Antibody Fv substitutions against a response regulator

Target, a response regulator: MARILLIEDSPTEAAVMVQLLERNGHQVTTAANAEDGIASCKRDKPDLVLMDIILPGMNGFQATRALTRDADTSHIPVLIISTKGQETDRVWGMRQGARDYIVKPPRESELVARIDALLGR

Starting Fv, with each chain numbered sequentially: VH: QVQLVQSGAEVKKPGASVKVSCKASGYTFSDIAIHWVRQAPGQGLEWMGRINLGKDTAKYAPRLQDRVTMTRDTSTSTVYMELSSLRSEDTAVYYCAREEWDGDEFRFYWGQGTTVTVSS VL: DVVMTQSPLSLPVTLGQPASISCKSSQSIDEDITYLSINWFQQRPGQSPRRLIYEMTIRDSGVPDRFSGSGSGTDFTLKISRVEAEDVGVYYCMQVYQFTYTFGQGTRLEIK

A model of the two together, with the target as the first chain:
Amino acid sequence: MARILLIEDSPTEAAVMVQLLERNGHQVTTAANAEDGIASCKRDKPDLVLMDIILPGMNGFQATRALTRDADTSHIPVLIISTKGQETDRVWGMRQGARDYIVKPPRESELVARIDALLGR
Amino acid sequence: QVQLVQSGAEVKKPGASVKVSCKASGYTFSDIAIHWVRQAPGQGLEWMGRINLGKDTAKYAPRLQDRVTMTRDTSTSTVYMELSSLRSEDTAVYYCAREEWDGDEFRFYWGQGTTVTVSS
Amino acid sequence: DVVMTQSPLSLPVTLGQPASISCKSSQSIDEDITYLSINWFQQRPGQSPRRLIYEMTIRDSGVPDRFSGSGSGTDFTLKISRVEAEDVGVYYCMQVYQFTYTFGQGTRLEIK
Repeated sequence: MARILLIEDSPTEAAVMVQLLERNGHQVTTAANAEDGIASCKRDKPDLVLMDIILPGMNGFQATRALTRDADTSHIPVLIISTKGQETDRVWGMRQGARDYIVKPPRESELVARIDALLGR
Repeated sequence: QVQLVQSGAEVKKPGASVKVSCKASGYTFSDIAIHWVRQAPGQGLEWMGRINLGKDTAKYAPRLQDRVTMTRDTSTSTVYMELSSLRSEDTAVYYCAREEWDGDEFRFYWGQGTTVTVSS
Repeated sequence: DVVMTQSPLSLPVTLGQPASISCKSSQSIDEDITYLSINWFQQRPGQSPRRLIYEMTIRDSGVPDRFSGSGSGTDFTLKISRVEAEDVGVYYCMQVYQFTYTFGQGTRLEIK
């Protein structure tokens, strides 16, 4: 139902996430780095961005800020994904404009519920 | 406070390999990227590649990808850089480095450097 | 391949006078994200480098306000408004883009 952009540099982790999201009815596009992900977001205007923090080059916090400061993409919710959720990591992500934050690996039901919430469902 | 502590100086002959360690300590993200940068005597900084402690990926500078391997030990928060088929041109100080959110600000941390001397 | 070109490579400066270091990238990237890619480092003699500026204009913690960064497109500048003795060292620009960190050749700042 929703068009989701996943920004993740690990092909293995991306494949797992794509399979999870597609079997839940979402269309997924991937980008392996922040710069390509930002370009894809501007071009394709997805309904939601799943953003890994640790990326080659530009990190996920910087990429989130770039998307939320740009009028063309600021309406698109960003859900940050992280291996472990330190409270300070979450606070900083939310200050960059992320709408939510989830710890890897997500439970399928938790991820689906958070995506639905961000999409207003 | 984050500290990056590297292994000690090495002297090697041409054709050998060297393995340098970098141990991260202090408060860190669970998903940490460590970069390796070297500096030959009197020369500038050269990026060698990066490895993530929490992922199975490494990326190497194209000029070095045939000779460099980066590995990790997540239980000790240690990364390793191994450079094979050493040449005299590989004589340099080897640094590990990372950018880290410390709970208040983003910081850029460098290890103390490891001198590798390749001599015939 | 991407190259960052610094000028000048050697910069003798009188104490208290301004200094300016230029850095030019051989690649053009999206103008909206160019500022995120630009960093400046200082390396004092015998020390590890330290970051001065990130995101083109933001001073790292503990960096004096006499340091400033600017730029657009492929051209970037580090300025020191009043050079002090402790500023002696080598200065590097670095562009981060996708999988690559690219350092400039360095600019050696010396006191006349």

Nothing here comes from an assay: the structures and all effects on binding are model predictions.

1. Here is the call for L:Phe99→Trp: predicted binding is up. (H: and L: mark the binder's heavy and light chains; target residues have no prefix.) This CDR-L3 position already rests against Pro56, and the larger indole also reaches Asp9. The added coverage may outweigh the loss of the H:Arg50 salt bridge to Asp9 and of the H:Trp101 contact with Thr88. This design becomes the reference, on which further trials build.

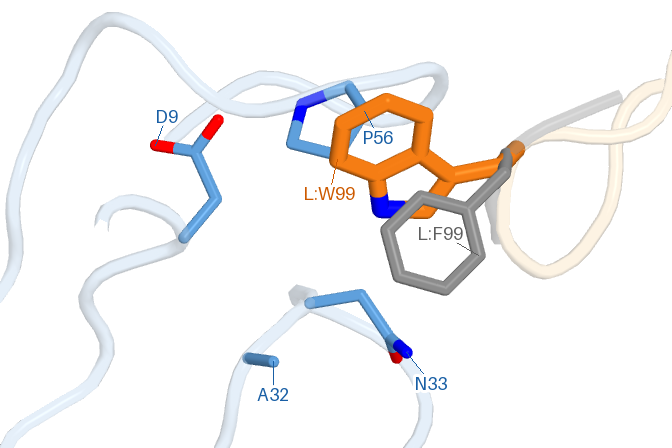
L:Phe99→Trp, with the old side chain gray, the new one orange, and target residues Asp9, Ala32, Asn33 and Pro56 blue. Only one of the repeated predictions is pictured each time, with dashes for its possible hydrogen bonds; the discussion ignores those that don't recur across predictions.

2. Carrying H:Arg50→Leu, H:Phe106→Tyr and L:Tyr101→Thr, the binder is expected to attach about as firmly as before. In the reference, these CDR-H2, H3 and L3 residues only graze Pro56, Asn59 and Gly57, respectively. The leucine and new tyrosine stay marginal, the threonine makes no lasting contact, and L:Trp99 leaves Asp9. Little seems to be traded either way, and the reference stands.

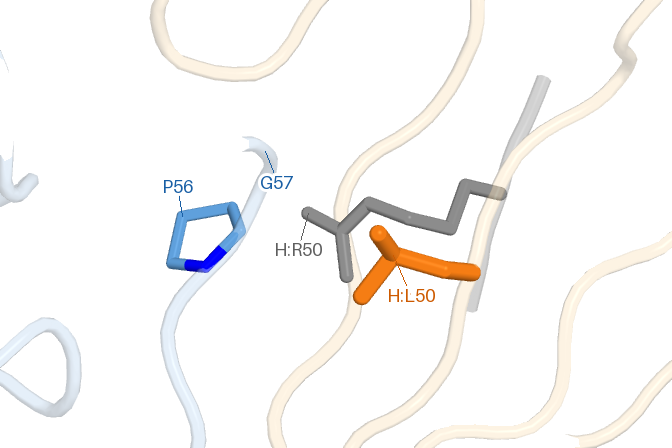
H:Arg50→Leu beside target Pro56 and Gly57.

3. Together, H:Gly103→Lys, L:Tyr35→Gln, L:Leu36→Asp and L:Gln98→His are predicted to make the Fv bind far worse. The variant cannot be placed reliably, so only the old contacts offer clues. L:Leu36 in CDR-L1 lies against Met58 and Gln62, where a carboxylate could be costly to bury, and L:Gln98 in CDR-L3 hydrogen-bonds to Asp36. No single substitution can be blamed, and all are dropped.

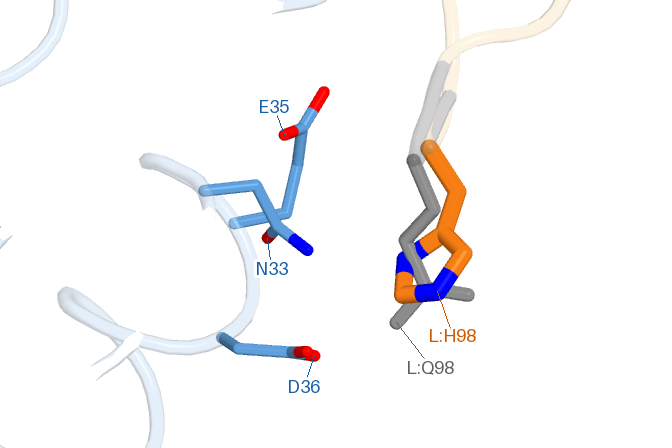
L:Gln98→His with target Asn33, Glu35 and Asp36.

4. Relative to the reference, H:Tyr27→Trp with H:Asp31→Ile and L:Glu55→Ser is predicted to bind far worse. No dependable complex emerges. Isoleucine cannot reproduce the side-chain hydrogen bond from H:Asp31 in CDR-H1 to Thr83, and serine removes the CDR-L2 charge that pairs with Arg65, while H:Tyr27 only skims Lys84. Either polar loss could matter, and the set is discarded.

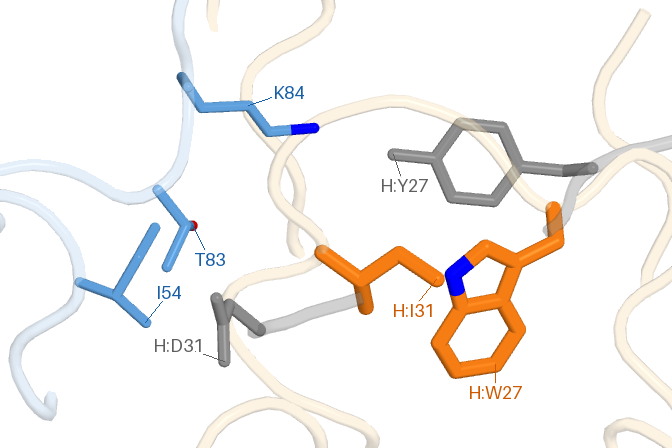
H:Asp31→Ile and H:Tyr27→Trp, laid onto the earlier design's pose, with target Ile54, Thr83 and Lys84.

5. The call for L:Tyr97→Leu: computed binding is sharply down. The CDR-L3 tyrosine lies against Glu35, whereas the leucine variant has no trustworthy docking. A broad ring with a polar tip plausibly suits this acidic surface better than a branched hydrocarbon. Tyrosine stays.

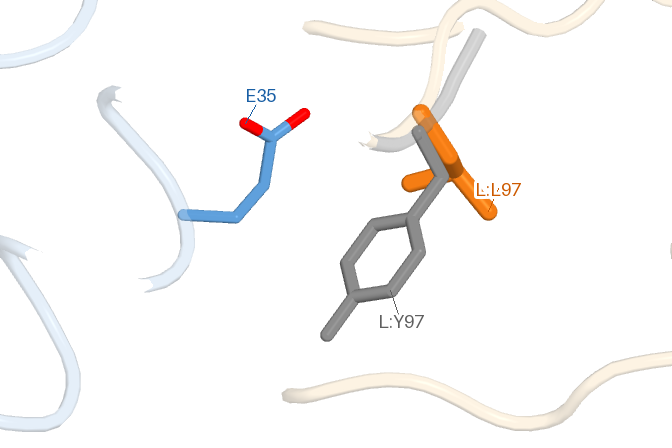
L:Tyr97→Leu next to target Glu35.

6. Carrying H:Glu99→Leu, the binder is predicted to attach much less firmly. This CDR-H3 glutamate has no persistent target contact, and the variant's placement is uncertain, so contacts don't explain the result. The glutamate may support the loop's shape, and it is retained.

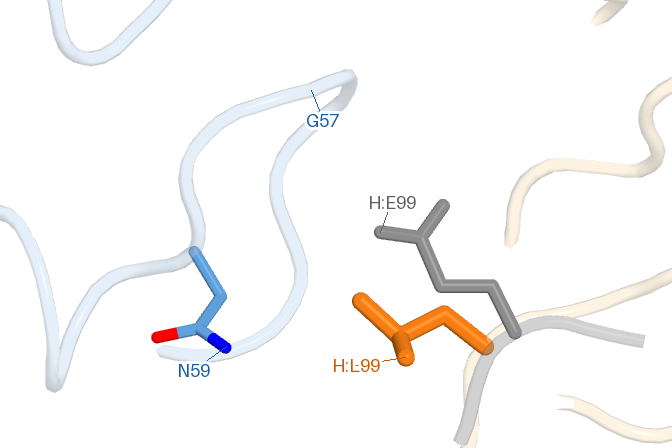
H:Glu99→Leu with target Gly57 and Asn59.

7. H:Trp101→Ser is modelled as making the Fv bind better. The CDR-H3 tryptophan leans on Phe61 and Trp92; serine keeps the Phe61 contact and adds a backbone hydrogen bond to Lys84. Hydrogen bonds also form from H:Thr57 to Asp9 and from H:Asp102 to Thr88, while H:Asp31 loses its bond to Thr83 and L:Trp99 leaves Asp9. A smaller residue may let the loop settle more favorably. This is the new reference.

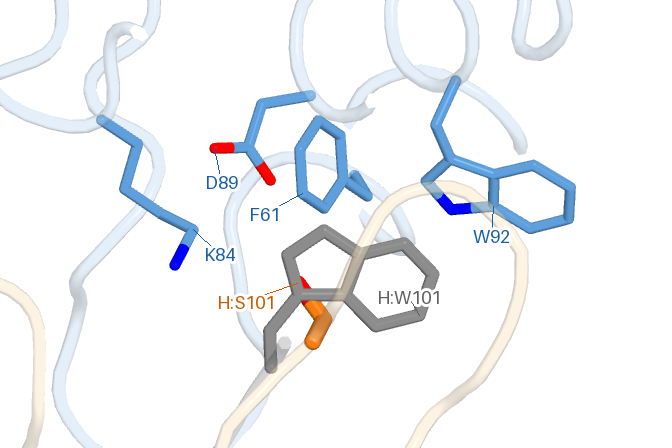
H:Trp101→Ser among target Phe61, Lys84, Asp89 and Trp92.

8. Relative to the reference, L:Tyr97→Arg is expected to bind far worse. Despite its complementary charge, arginine only brushes Glu35. H:Arg50 regains its Asp9 salt bridge and H:Asp31 returns to Thr83, but hydrogen bonds to Leu55, Gly57 and Thr88 disappear. Taken with the leucine result, this suggests that the ring's packing is what counts, and tyrosine again stays.

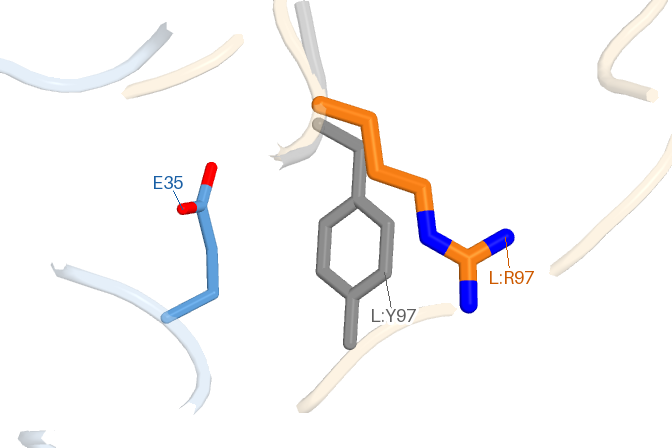
L:Tyr97→Arg next to target Glu35.

9. Here is the call for L:Asp30→Phe: predicted binding is down. The CDR-L1 aspartate forms a salt bridge with Lys42, while phenylalanine merely grazes Ala39. The binder shifts, gaining hydrogen bonds to Thr83 and Asp89 and losing those to Asp9 and Leu55. The ring apparently finds nothing to repay the lost charge pair, and it is not kept.

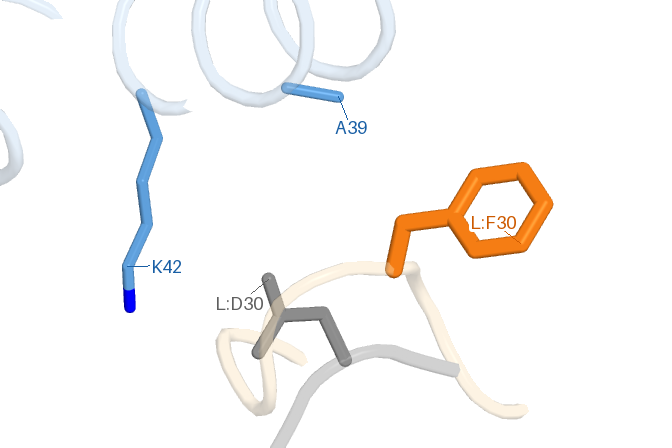
L:Asp30→Phe with target Ala39 and Lys42.

10. Carrying H:Asp31→Leu, the binder is expected to hold the target less firmly. Aspartate sits at the fringe of Ile54, Thr83 and Lys84 in this reference, and leucine engages none of them consistently. H:Lys55 picks up Ile54, but hydrogen bonds from other heavy-chain residues to Asp9, Leu55 and Thr88 go, so the cost may be indirect. The reference is unchanged.

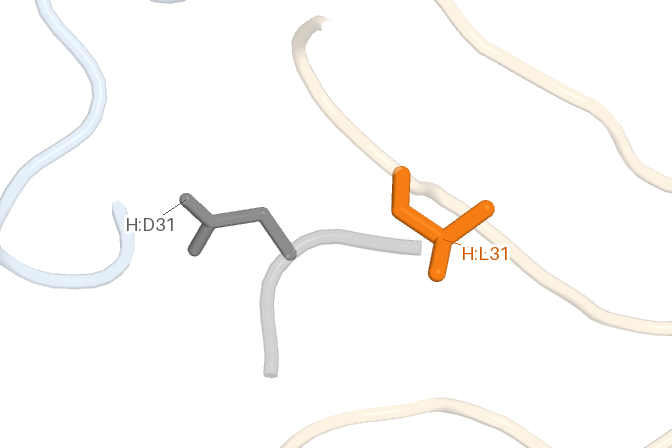
H:Asp31→Leu, with the old binder laid onto the new pose and no target residue near enough to draw.

11. As a group, H:Ser101→Asn, H:Gly103→Pro, L:Gln98→Lys and L:Trp99→Gly are predicted to make the Fv bind far better. Proline settles against Trp92 and may stiffen CDR-H3. Lysine keeps the contacts with Asn33 and Glu35 and turns the hydrogen bond to Asp36 into a salt bridge, a natural match for that acidic patch. Meanwhile, asparagine gives up Phe61 and Lys84, glycine only skims Pro56 and Gly57, and hydrogen bonds to Thr88 and Gly57 are lost elsewhere. Credit cannot be divided, and all four enter the reference.

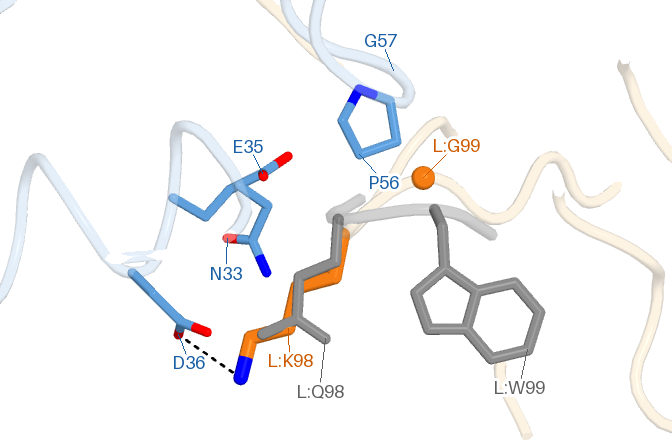
L:Gln98→Lys and L:Trp99→Gly with target Asn33, Glu35, Asp36, Pro56 and Gly57.

12. Relative to that reference, L:Gly99→Tyr is computed to bind worse. Tyrosine restores packing against Pro56, and L:Lys98 gains a backbone hydrogen bond with Gly57, so the contacts don't account for the drop. Since tryptophan beats phenylalanine in trial 1, bulk alone is an unlikely cause; glycine's backbone freedom may suit the loop as it now stands. Glycine stays.

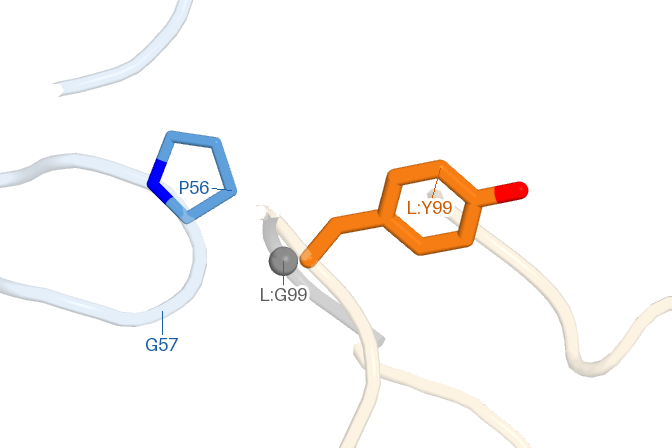
L:Gly99→Tyr beside target Pro56 and Gly57.

13. The call for H:Asp31→Arg: modelled binding is roughly flat. Aspartate here hydrogen-bonds to Thr83 and rests against Lys84. Arginine instead reaches Gln86 and forms a salt bridge with Asp89, but brings its positive charge near Lys84, while H:Arg50 loses its Pro56 packing. Gains and costs seem to cancel, so the reference holds.

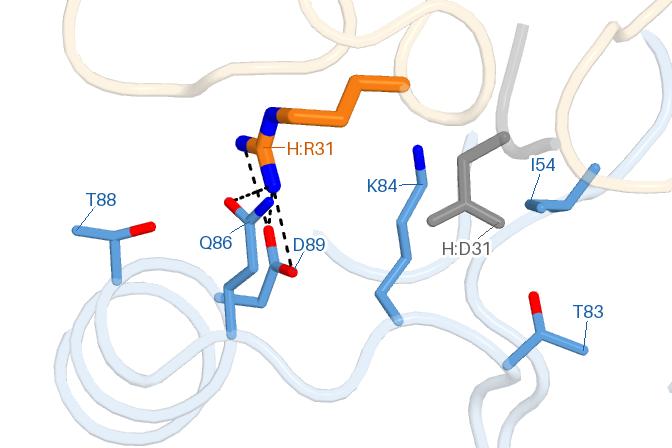
H:Asp31→Arg with target residues including Thr83, Lys84, Gln86 and Asp89.

14. Carrying H:Asp31→Glu, H:Asp104→Pro and L:Glu31→Pro, the binder is predicted to attach more firmly. The longer acid at H:31 keeps the Thr83 hydrogen bond and lies against Ile54 and Thr83. Neither proline site has a lasting target contact before or after, though the rings may restrain CDR-H3 and CDR-L1. H:Asn101 gains a backbone hydrogen bond to Asn59, and H:Asp102 now meets Phe61 and pairs with Lys84. The effects are not separable, and all three join the reference.

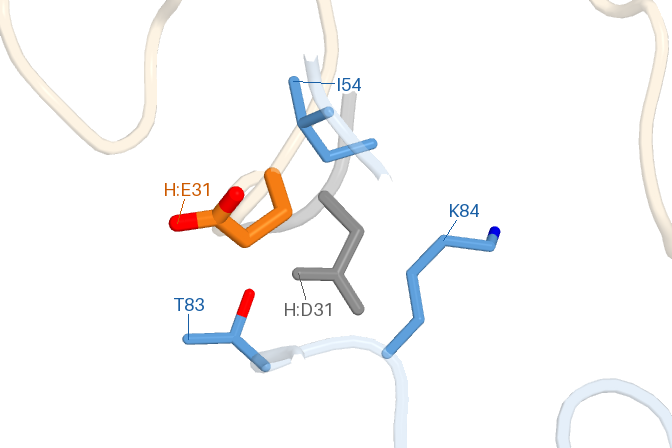
H:Asp31→Glu with target Ile54, Thr83 and Lys84.

15. Combined, H:Lys55→Arg, H:Phe106→Thr, L:Glu55→His and L:Gly99→Asn are expected to make the Fv bind far worse. Arginine in CDR-H2 keeps the salt bridges to Glu8, Asp9 and Asp52 and adds Glu13, and asparagine meets Pro56. However, threonine abandons Trp92, and histidine, though still against Gln62, loses the hydrogen bond to it and the Arg65 salt bridge. CDR-H3 also forfeits its polar links to Lys84. The losses plausibly dominate, though none is isolated, and the set is dropped.

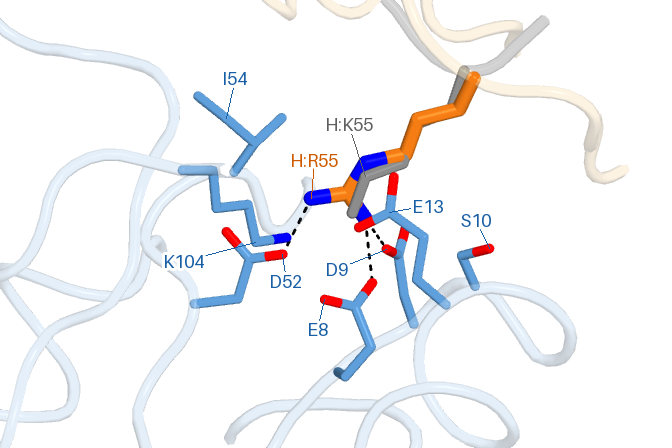
H:Lys55→Arg with target residues including Glu8, Asp9, Glu13, Asp52 and Lys104.

16. Relative to the reference, H:Asp102→Glu is predicted to bind about the same. Either acid in this CDR-H3 position touches Phe61 and pairs with Lys84. The extra methylene seems tolerated, although H:Pro103 loses its backbone hydrogen bond to Lys84. Aspartate stays.

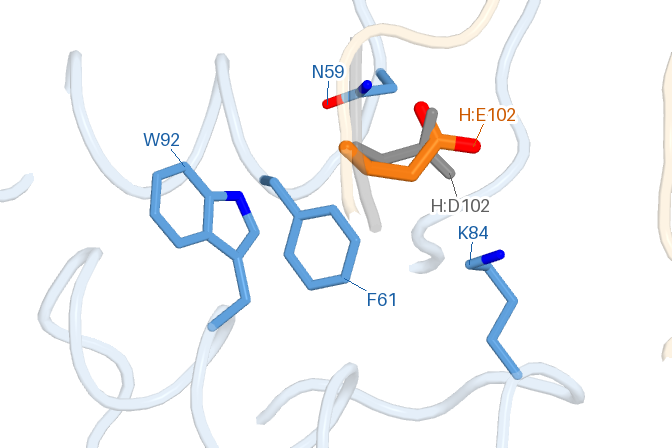
H:Asp102→Glu with target Asn59, Phe61, Lys84 and Trp92.

The best design overall is the one from trial 14: VH: QVQLVQSGAEVKKPGASVKVSCKASGYTFSEIAIHWVRQAPGQGLEWMGRINLGKDTAKYAPRLQDRVTMTRDTSTSTVYMELSSLRSEDTAVYYCAREENDPPEFRFYWGQGTTVTVSS VL: DVVMTQSPLSLPVTLGQPASISCKSSQSIDPDITYLSINWFQQRPGQSPRRLIYEMTIRDSGVPDRFSGSGSGTDFTLKISRVEAEDVGVYYCMQVYKGTYTFGQGTRLEIK

It differs from the start by H:Asp31→Glu, H:Trp101→Asn, H:Gly103→Pro, H:Asp104→Pro, L:Glu31→Pro, L:Gln98→Lys and L:Phe99→Gly. It is predicted to bind far better than the starting Fv, and its interface is modelled with confidence.

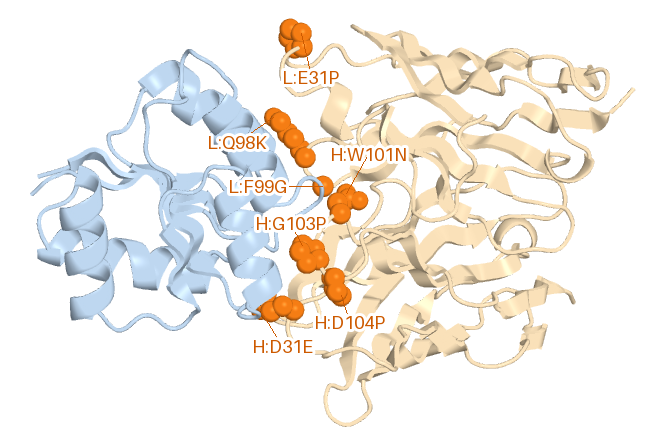
The final complex, with the target pale blue, the binder pale orange, and side chains that differ from the start as orange spheres.

Against this target, the predictions favor locally matched charges. That means bases at H:55 for Glu8, Asp9 and Asp52, at H:50 for Asp9 and at L:98 for Asp36, with acids at L:30 for Lys42, L:55 for Arg65 and H:102 for Lys84. Of these, only L:30 has its charge removed in isolation. For packing, they favor tyrosine at L:97 against Glu35, and the best model also sets L:Ile33 and L:Leu36 on Met58, and H:Pro103 and H:Phe106 on Trp92. They lean toward a small polar residue at H:101, a polar one at H:31 near Thr83, and glycine over tyrosine at L:99 in the final loop.

They disfavor greasy replacements for the acids at L:30, H:31 and H:99, even where the acid hardly meets the target, and leucine or arginine in place of L:Tyr97. An added contact or a nearby opposite charge is not enough by itself to improve predicted binding.